Designing a nanobody against a RidA family protein

The target was a RidA family protein from Stutzerimonas nitrititolerans: MDGVPVVLGRRSLPSAGADRHQRLPARIAGQGGETADGWLSALFCEQVRQALKNLCTAIEAVGGSPQQIAKLTVLIVDHSEARLQVFGEELVHALGRGPKPACTLIPVPRLALDGMLFEVEAVVLLDEV

The starting nanobody, numbered sequentially along its chain, was: QVQLQESGGGLVQPGGSLRLSCAASGRTSSDSSMGWFRQAPGKGREFVASITGRGGAADYTDSVKGRFTISRDNAKNTMYLQMNNLKPEDTATYYCARADETLKYGPGEGRYHWGQGTQVTVSS

This is the structural model for those sequences.
């Protein structure tokens, strides 16, 4: 494993705590607001709600939990401050009121499918087995 | 079951105002998102506005931003759409919808309870 021993630039913060616990990053593919049977709501808020449910399901499938999310990236079609508020409300519902992970929000002209308005991907830090 | 009734439609001149109401009865949740859709003759049903259940954040289609305001009164279990500066292109049947994730494919599109619709006609 090629380590860089010098501290040039800030690529990451050091691990906290007294134990030597290492966390394993897992990248969770972008989730749209489709239900399991493929239906996609016309309402932005419902797509956000479903996408966050899908994200949590995908995280749990790899042995993680939503509290282990280190980073979110969200893509929003026709972004506005109103849509920012909708996203914030749905995120609190999905993750609770505690500190939220770092999040980058990217306005986009469209997503992969007609009618898609929202997509979210995550990096989670899994505990070692 | 959830029943939705729209009211407040009518005939109005361009530049006028109307306020639509959508009253819900039956089992409802304050967490439910709600919205308004409209359908002009010969066209598909299109999104107009939505409001979240928890914090009341609103979203609008571009053509109504600045003219329409969606709101909800959870104590009365009612959603409103205040429509100002109405234009002929706003002429449509307006439907309220309430999200319910327990529905699979109910009436209308997907996971919604739908009202019966109320007509809005903007004409001189």
């Amino acid at each position: 494993m090629d380590g860089v021993p010098v501290v040039l630039g800030r690529r990451s913060l050091p691990s906290a705590g007294a134990d030597r616990h290492q966390r394993l990053p897992a990248r969770i593919a972008g989730q749209g607001g489709e239900t399991a049977d493929g239906w996609l709501s016309a309402l932005f808020c419902e797509q956000v709600r479903q996408a966050l449910k899908n994200l949590c399901t995908a995280i749990e499938a790899v042995g993680g939990s939503p509290q282990q999310i280190a980073k979110l990236t969200v893509l929003i079609v026709d972004h506005s401050e109103a849509r920012l508020q909708v996203f914030g409300e749905e995120l609190v519902h999905a993750l609770g009121r505690g500190p939220k992970p770092a999040c980058t929000l990217i306005p986009v002209p469209r997503l992969a499918l007609d009618g898609m308005l929202f997509e979210v991907e995550a990096v989670v830090l899994l505990d070692e087995v | 079951q959830v029943q939705l009734q729209e009211s407040g439609g009518g005939l109005v001149q361009p530049g006028g105002s109307l306020r639509l109401s959508c009253a819900a009865s039956g089992r409802t949740s304050s967490d439910s998102s709600m919205g308004w859709f409209r359908q002009a003759p010969g066209k598909g049903r299109e999104f107009v506005a939505s409001i979240t259940g928890r914090g009341g954040a609103a979203d609008y289609t571009d053509s109504v931003k600045g003219r329409f305001t969606i709101s909800r009164d959870n104590a009365k279990n009612t959603m409103y759409l205040q429509m100002n500066n109405l234009k002929p292109e706003d002429t449509a049947t307006y439907y309220c919808a309430r999200a319910d994730e327990t529905l699979k494919y109910g009436p209308g599109e997907g996971r919604y309870h739908w009202g019966q619709g109320t007509q809005v006609t903007v004409s001189s």

Every structure and outcome here was predicted by computation rather than measured.

We began with Ala57Tyr and Asp59Gln in the binder's CDR2 and Tyr105Phe in CDR3, and the predicted interaction lost strength against the starting design. Ala57 had rested against the target's Gln85, Val86 and Glu89, Asp59 had formed a salt bridge with its Arg83, and Tyr105 had touched its Asp37. Removing the bridging charge may have hurt, but the variant could not be placed reliably. The start remained the running best.

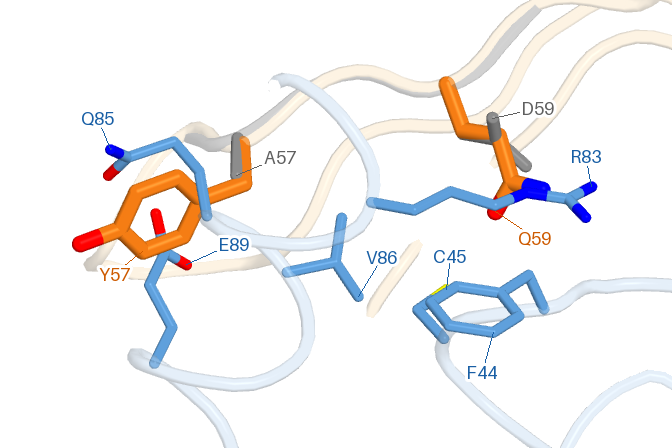
Ala57Tyr and Asp59Gln are overlaid on the earlier pose near target Arg83 and Val86, with old side chains gray, new ones orange and target residues blue. In every panel, a dashed line is a polar contact in that particular model; some don't hold up in repeat predictions, and the text doesn't count them.

Applied to the same binder, Ser50Ile and Ala57Gln were predicted to be detrimental to binding. Ser50, in CDR2, had sat against target Leu43. Both substitutions added bulk, so crowding was possible, though there was no trustworthy pose to confirm it.

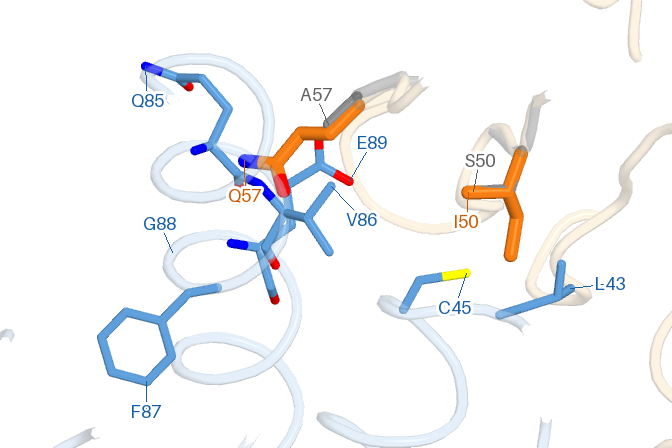
Ser50Ile and Ala57Gln are overlaid on the earlier pose near target Leu43 and Glu89.

Next came Asp31Thr and Met34Thr in CDR1, and modelled binding dropped. Asp31 had hydrogen-bonded to target Arg49 through its backbone, while Met34 only grazed target Leu43. Those contacts did not explain the loss, and the new placement was uncertain.

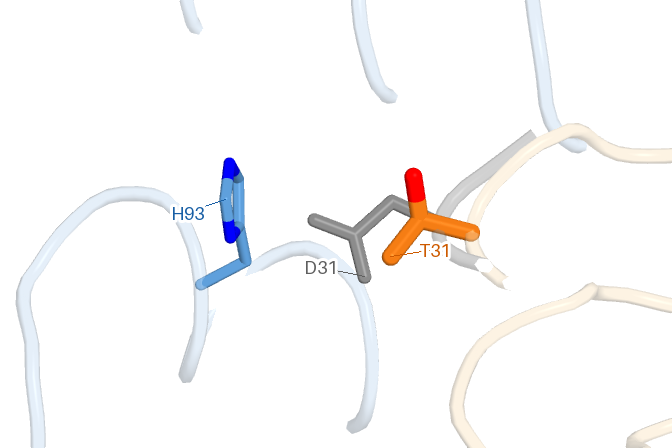
Asp31Thr is shown with target His93.

Relative to the running best, Glu101Arg and Tyr112Gln in CDR3 seemed to favor complex formation in the prediction. Glu101 had paired with target Lys53. In a shifted pose, Arg101 bridged to target Glu46 instead and lay against target Arg49 despite their like charges. Gln112 kept the tyrosine's contacts with the target's Trp39, Ser41 and Leu43 and added Ala42, which the binder's framework Trp114 also reached. These gains plausibly outweighed the hydrogen bonds lost by binder Asp31 and Ser33, and both substitutions were carried forward.

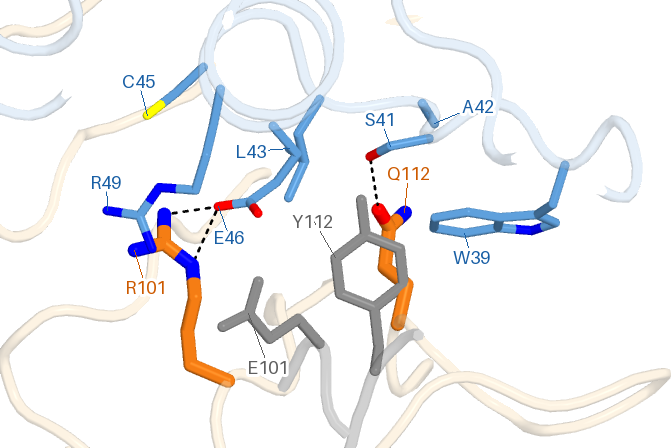
Glu101Arg and Tyr112Gln are shown with target Ser41, Ala42, Glu46 and Arg49.

With Lys104Arg and Gln112Asp, the predicted interaction gained strength over the running best. Binder position 104 had no lasting target contact before or after. Asp112 gave up the glutamine's broader packing, but held the hydrogen bond to target Ser41 and added one to the backbone of target Ala42. A short carboxylate probably suited this loop, since it can accept bonds from both hydroxyls and backbone amides. Binder Asp31 and Ser33 also recovered their hydrogen bonds. The pair was kept, with neither tested alone.

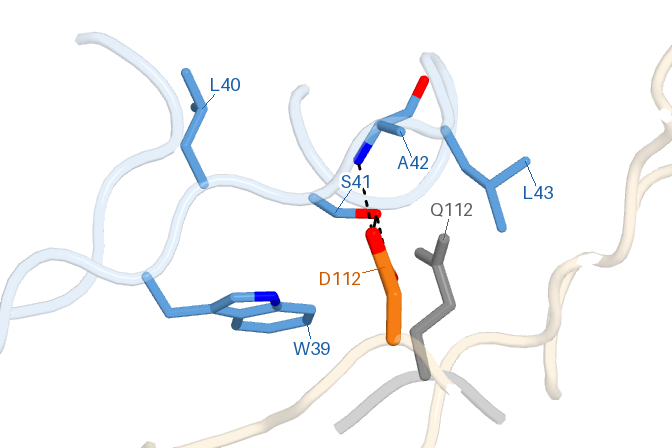
Gln112Asp is shown with target Ser41 and Ala42.

Ala57Asn and Asp59Ile were predicted to be highly detrimental to binding. Ala57 by now only brushed the target helix, but Asp59 engaged the target's Ser80, Ala82 and Arg83. Isoleucine could supply neither the hydrogen bond nor the salt bridge, a likely cost, although no dependable complex emerged.

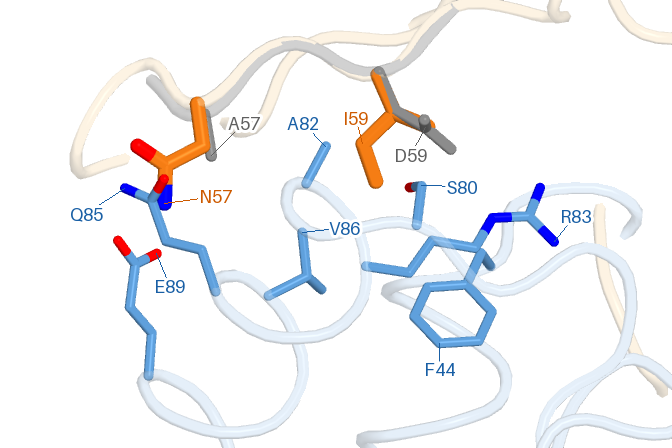
Ala57Asn and Asp59Ile are overlaid on the earlier pose near target Ser80, Arg83 and Glu89.

The next step tried Thr52Asp and Gly55Asp in CDR2, and computed binding fell sharply, leaving the pose unresolved. Thr52 had nestled against the target's Cys45 and Val86, and Gly55 lay beside its Glu89. Presumably it was costly to put one charge on a nonpolar patch and another next to an acid.

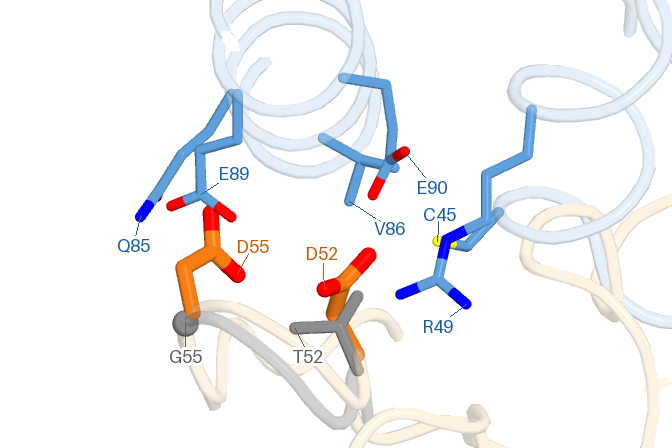
Thr52Asp and Gly55Asp are overlaid on the earlier pose near target Cys45, Val86 and Glu89.

Ser33Phe in CDR1 and Arg54Tyr in CDR2 seemed, in the model, to strongly disfavor complex formation. Ser33 had hydrogen-bonded to target Glu46, while Arg54 made a salt bridge with target Glu90 and a hydrogen bond with target His93. The aromatic rings probably could not replace those polar links, but their placement was unreliable.

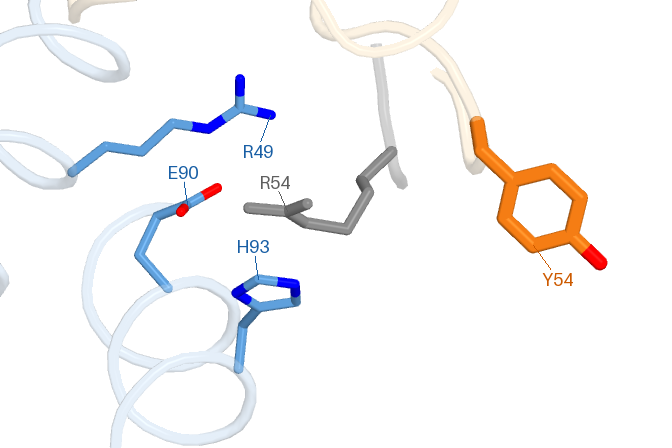
Arg54Tyr is overlaid on the earlier pose near target Glu90 and His93.

The predicted interaction of the Gly55Asp and Arg101Lys variant lost much of its strength against the running best, and no convincing pose was found. Lysine kept the charge that had paired with target Glu46, though not arginine's broad hydrogen-bonding group. Binder Asp55 may again have been repelled by target Glu89, so lysine could not be blamed alone.

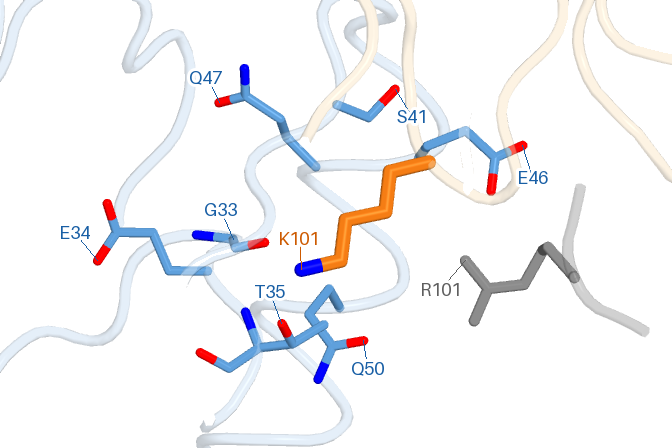
Arg101Lys is overlaid on the earlier pose near target Glu46.

Glu109Asp and Asp112Tyr in CDR3 were predicted to be detrimental to binding. The pose shifted, and Asp109 bridged to target Arg49, where the glutamate had only skimmed target Thr35. Tyr112 kept the hydrogen bonds to the target loop and leaned on its Trp39 and Leu43. However, binder Asp31 and Ser33 lost backbone hydrogen bonds, and binder Asp59 left target Ala82. The local gains apparently came at a greater price elsewhere.

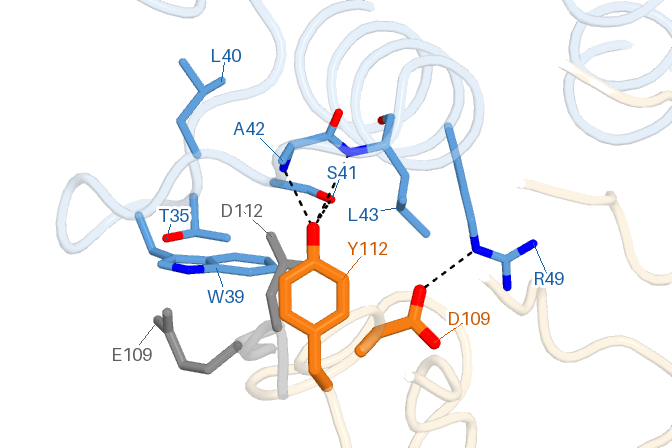
Glu109Asp and Asp112Tyr are shown with target Trp39, Leu43 and Arg49.

Then came Ala57Asn with Asp112Thr, and modelled binding dropped steeply, without a credible pose. Ala57 had made only light contact, whereas Asp112 had held the target's Ser41 and Ala42. A hydroxyl may have been a poor substitute for that carboxylate, though the asparagine could also have contributed.

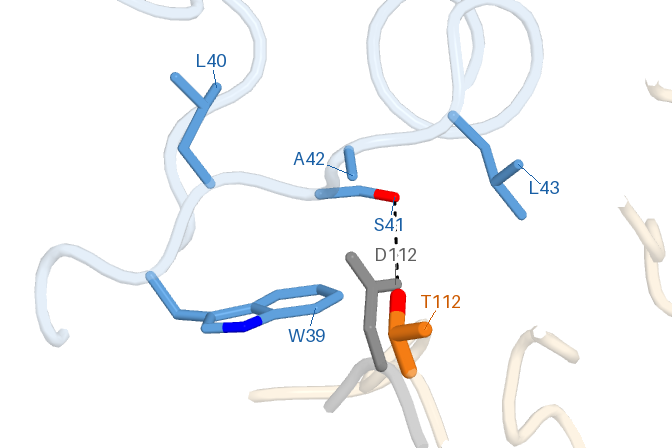
Asp112Thr is shown with target Ser41 and Ala42.

Relative to the running best, Ser50Leu and Asp112Ser appeared to greatly disfavor the predicted complex. The same carboxylate was removed, and a larger side chain arrived where Ser50 had just reached target Leu43. Either could have mattered, and the structure was too uncertain to say.

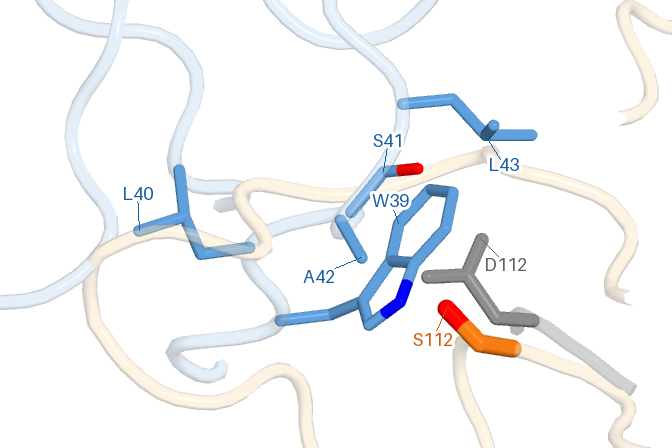
Asp112Ser is overlaid on the earlier pose near target Ser41 and Ala42.

With Ala57Leu, Tyr105Gly and Gly110Ala, the computed interaction gained strength over the running best. Leu57 settled against the target's Gln85, Val86 and Glu89, which alanine had only brushed. In CDR3, position 105 still had no stable contact and 110 still only grazed target Trp39. Better filling of the helix surface was a plausible reason, although leucine was not tested alone. All three were carried forward, even though binder Ser33 lost its hydrogen bonds to target Glu46.

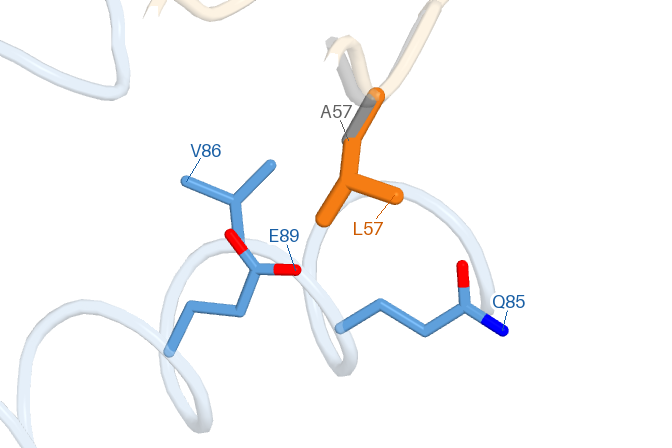
Ala57Leu is shown with target Gln85, Val86 and Glu89.

Applied to this new binder, Arg54Asp and Ala110Arg were predicted to weaken binding. Asp54 lost the arginine's links to the target's Glu90 and His93, while Arg110 stayed at the fringe of target Trp39. Binder Ser33 regained a hydrogen bond and Asp31 lost one. Reversing a charge beside the target's glutamates seemed the likelier cause.

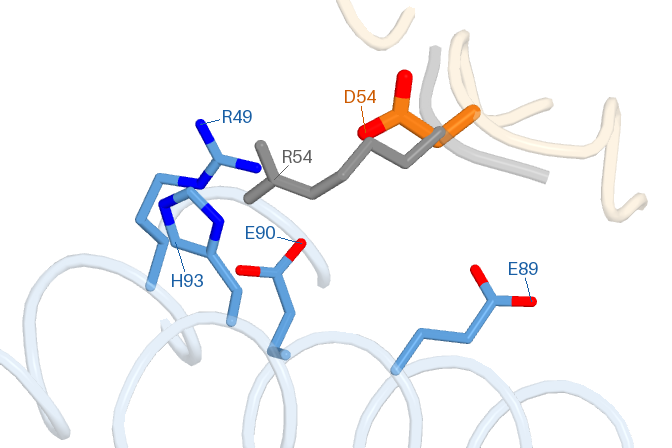
Arg54Asp is shown with target Glu89, Glu90 and His93.

Another step tried Leu57Phe with Arg98His in CDR3, and binding fell, according to the model. Phe57 still met the target's Gln85 and Glu89 but missed Val86, and His98 lost a faint contact with target Leu43. A flat ring may have fitted less well than branched leucine, and renewed contacts from binder Ser33 did not make up the difference.

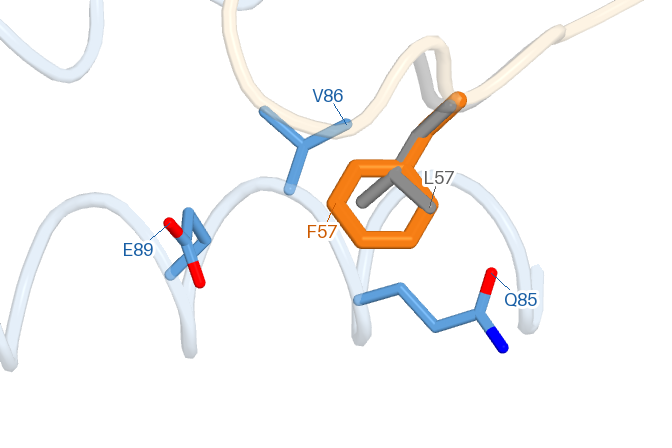
Leu57Phe is shown with target Gln85, Val86 and Glu89.

Gly35Tyr in CDR1 and Glu109Asp seemed to strongly disfavor complex formation in the prediction. Where glycine had hardly reached target Leu43, tyrosine pressed against it and hydrogen-bonded to the backbone of target Cys45. Binder position 109 stayed unengaged. The pose moved, and despite new contacts from binder Arg101 and Asp112, binder Thr52 came off the target's Cys45 and Val86. The large ring may have acted as a wedge.

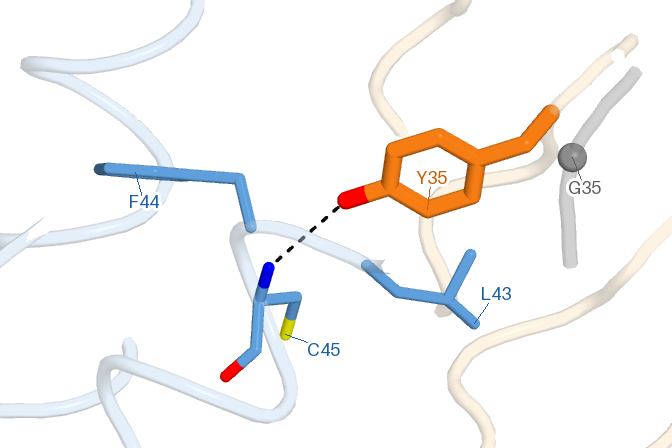
Gly35Tyr is shown with target Leu43 and Cys45.

The modelled interaction of the Arg54Leu and Glu109Pro variant lost strength against the running best. Leu54 made no persistent contact, and Pro109 only skimmed the target's Thr35 and Asp37. Binder Ser33 again gained hydrogen bonding as Asp31 lost it. Giving up the arginine's hold on the target's Glu90 and His93 probably mattered most.

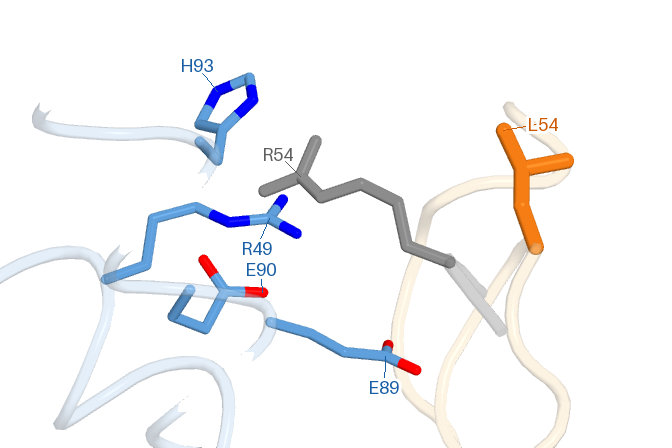
Arg54Leu is shown with target Glu90 and His93.

The overall best was therefore the design from the thirteenth step, predicted to be far better than the start, with a confidently modelled interface. It carried Ala57Leu, Glu101Arg, Lys104Arg, Tyr105Gly, Gly110Ala and Tyr112Asp: QVQLQESGGGLVQPGGSLRLSCAASGRTSSDSSMGWFRQAPGKGREFVASITGRGGLADYTDSVKGRFTISRDNAKNTMYLQMNNLKPEDTATYYCARADRTLRGGPGEARDHWGQGTQVTVSS

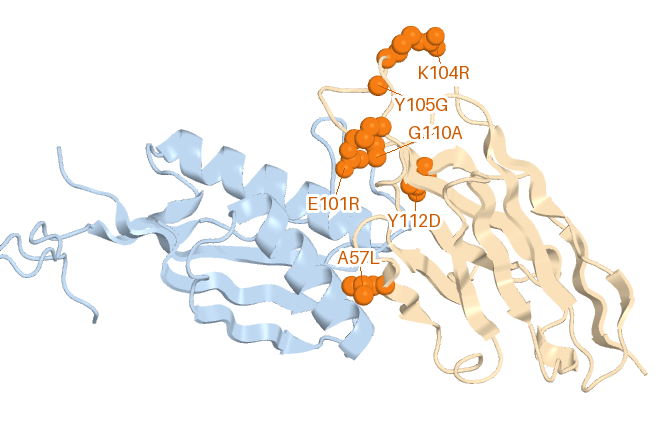
The whole complex shows the target in pale blue and the binder in pale orange, with changed side chains as orange spheres.

So what did this target want? In the binder's CDR2, the predictions favored a compact, uncharged Thr52 against target Cys45 and Val86, a long, positive Arg54 reaching target Glu90 and His93, an aliphatic Leu57 over target Val86, and an acidic Asp59 facing target Arg83. In CDR3, they favored Arg101 opposite target Glu46 and a short carboxylate at 112 for target Ser41 and Ala42. Binder Asp31 paired with target Arg49, and the framework aromatics Phe37 and Trp114 covered target Ala42.

The predictions went against variants with acids at binder positions 52, 54 or 55, added bulk at 33, 35 or 50, or amides or aromatics at 57, and against those that gave up Arg54, Asp59 or Asp112. Because substitutions always came in groups, each of these preferences remained an inference. Extra contacts were not favored when they pulled CDR2 away from its partners on the target.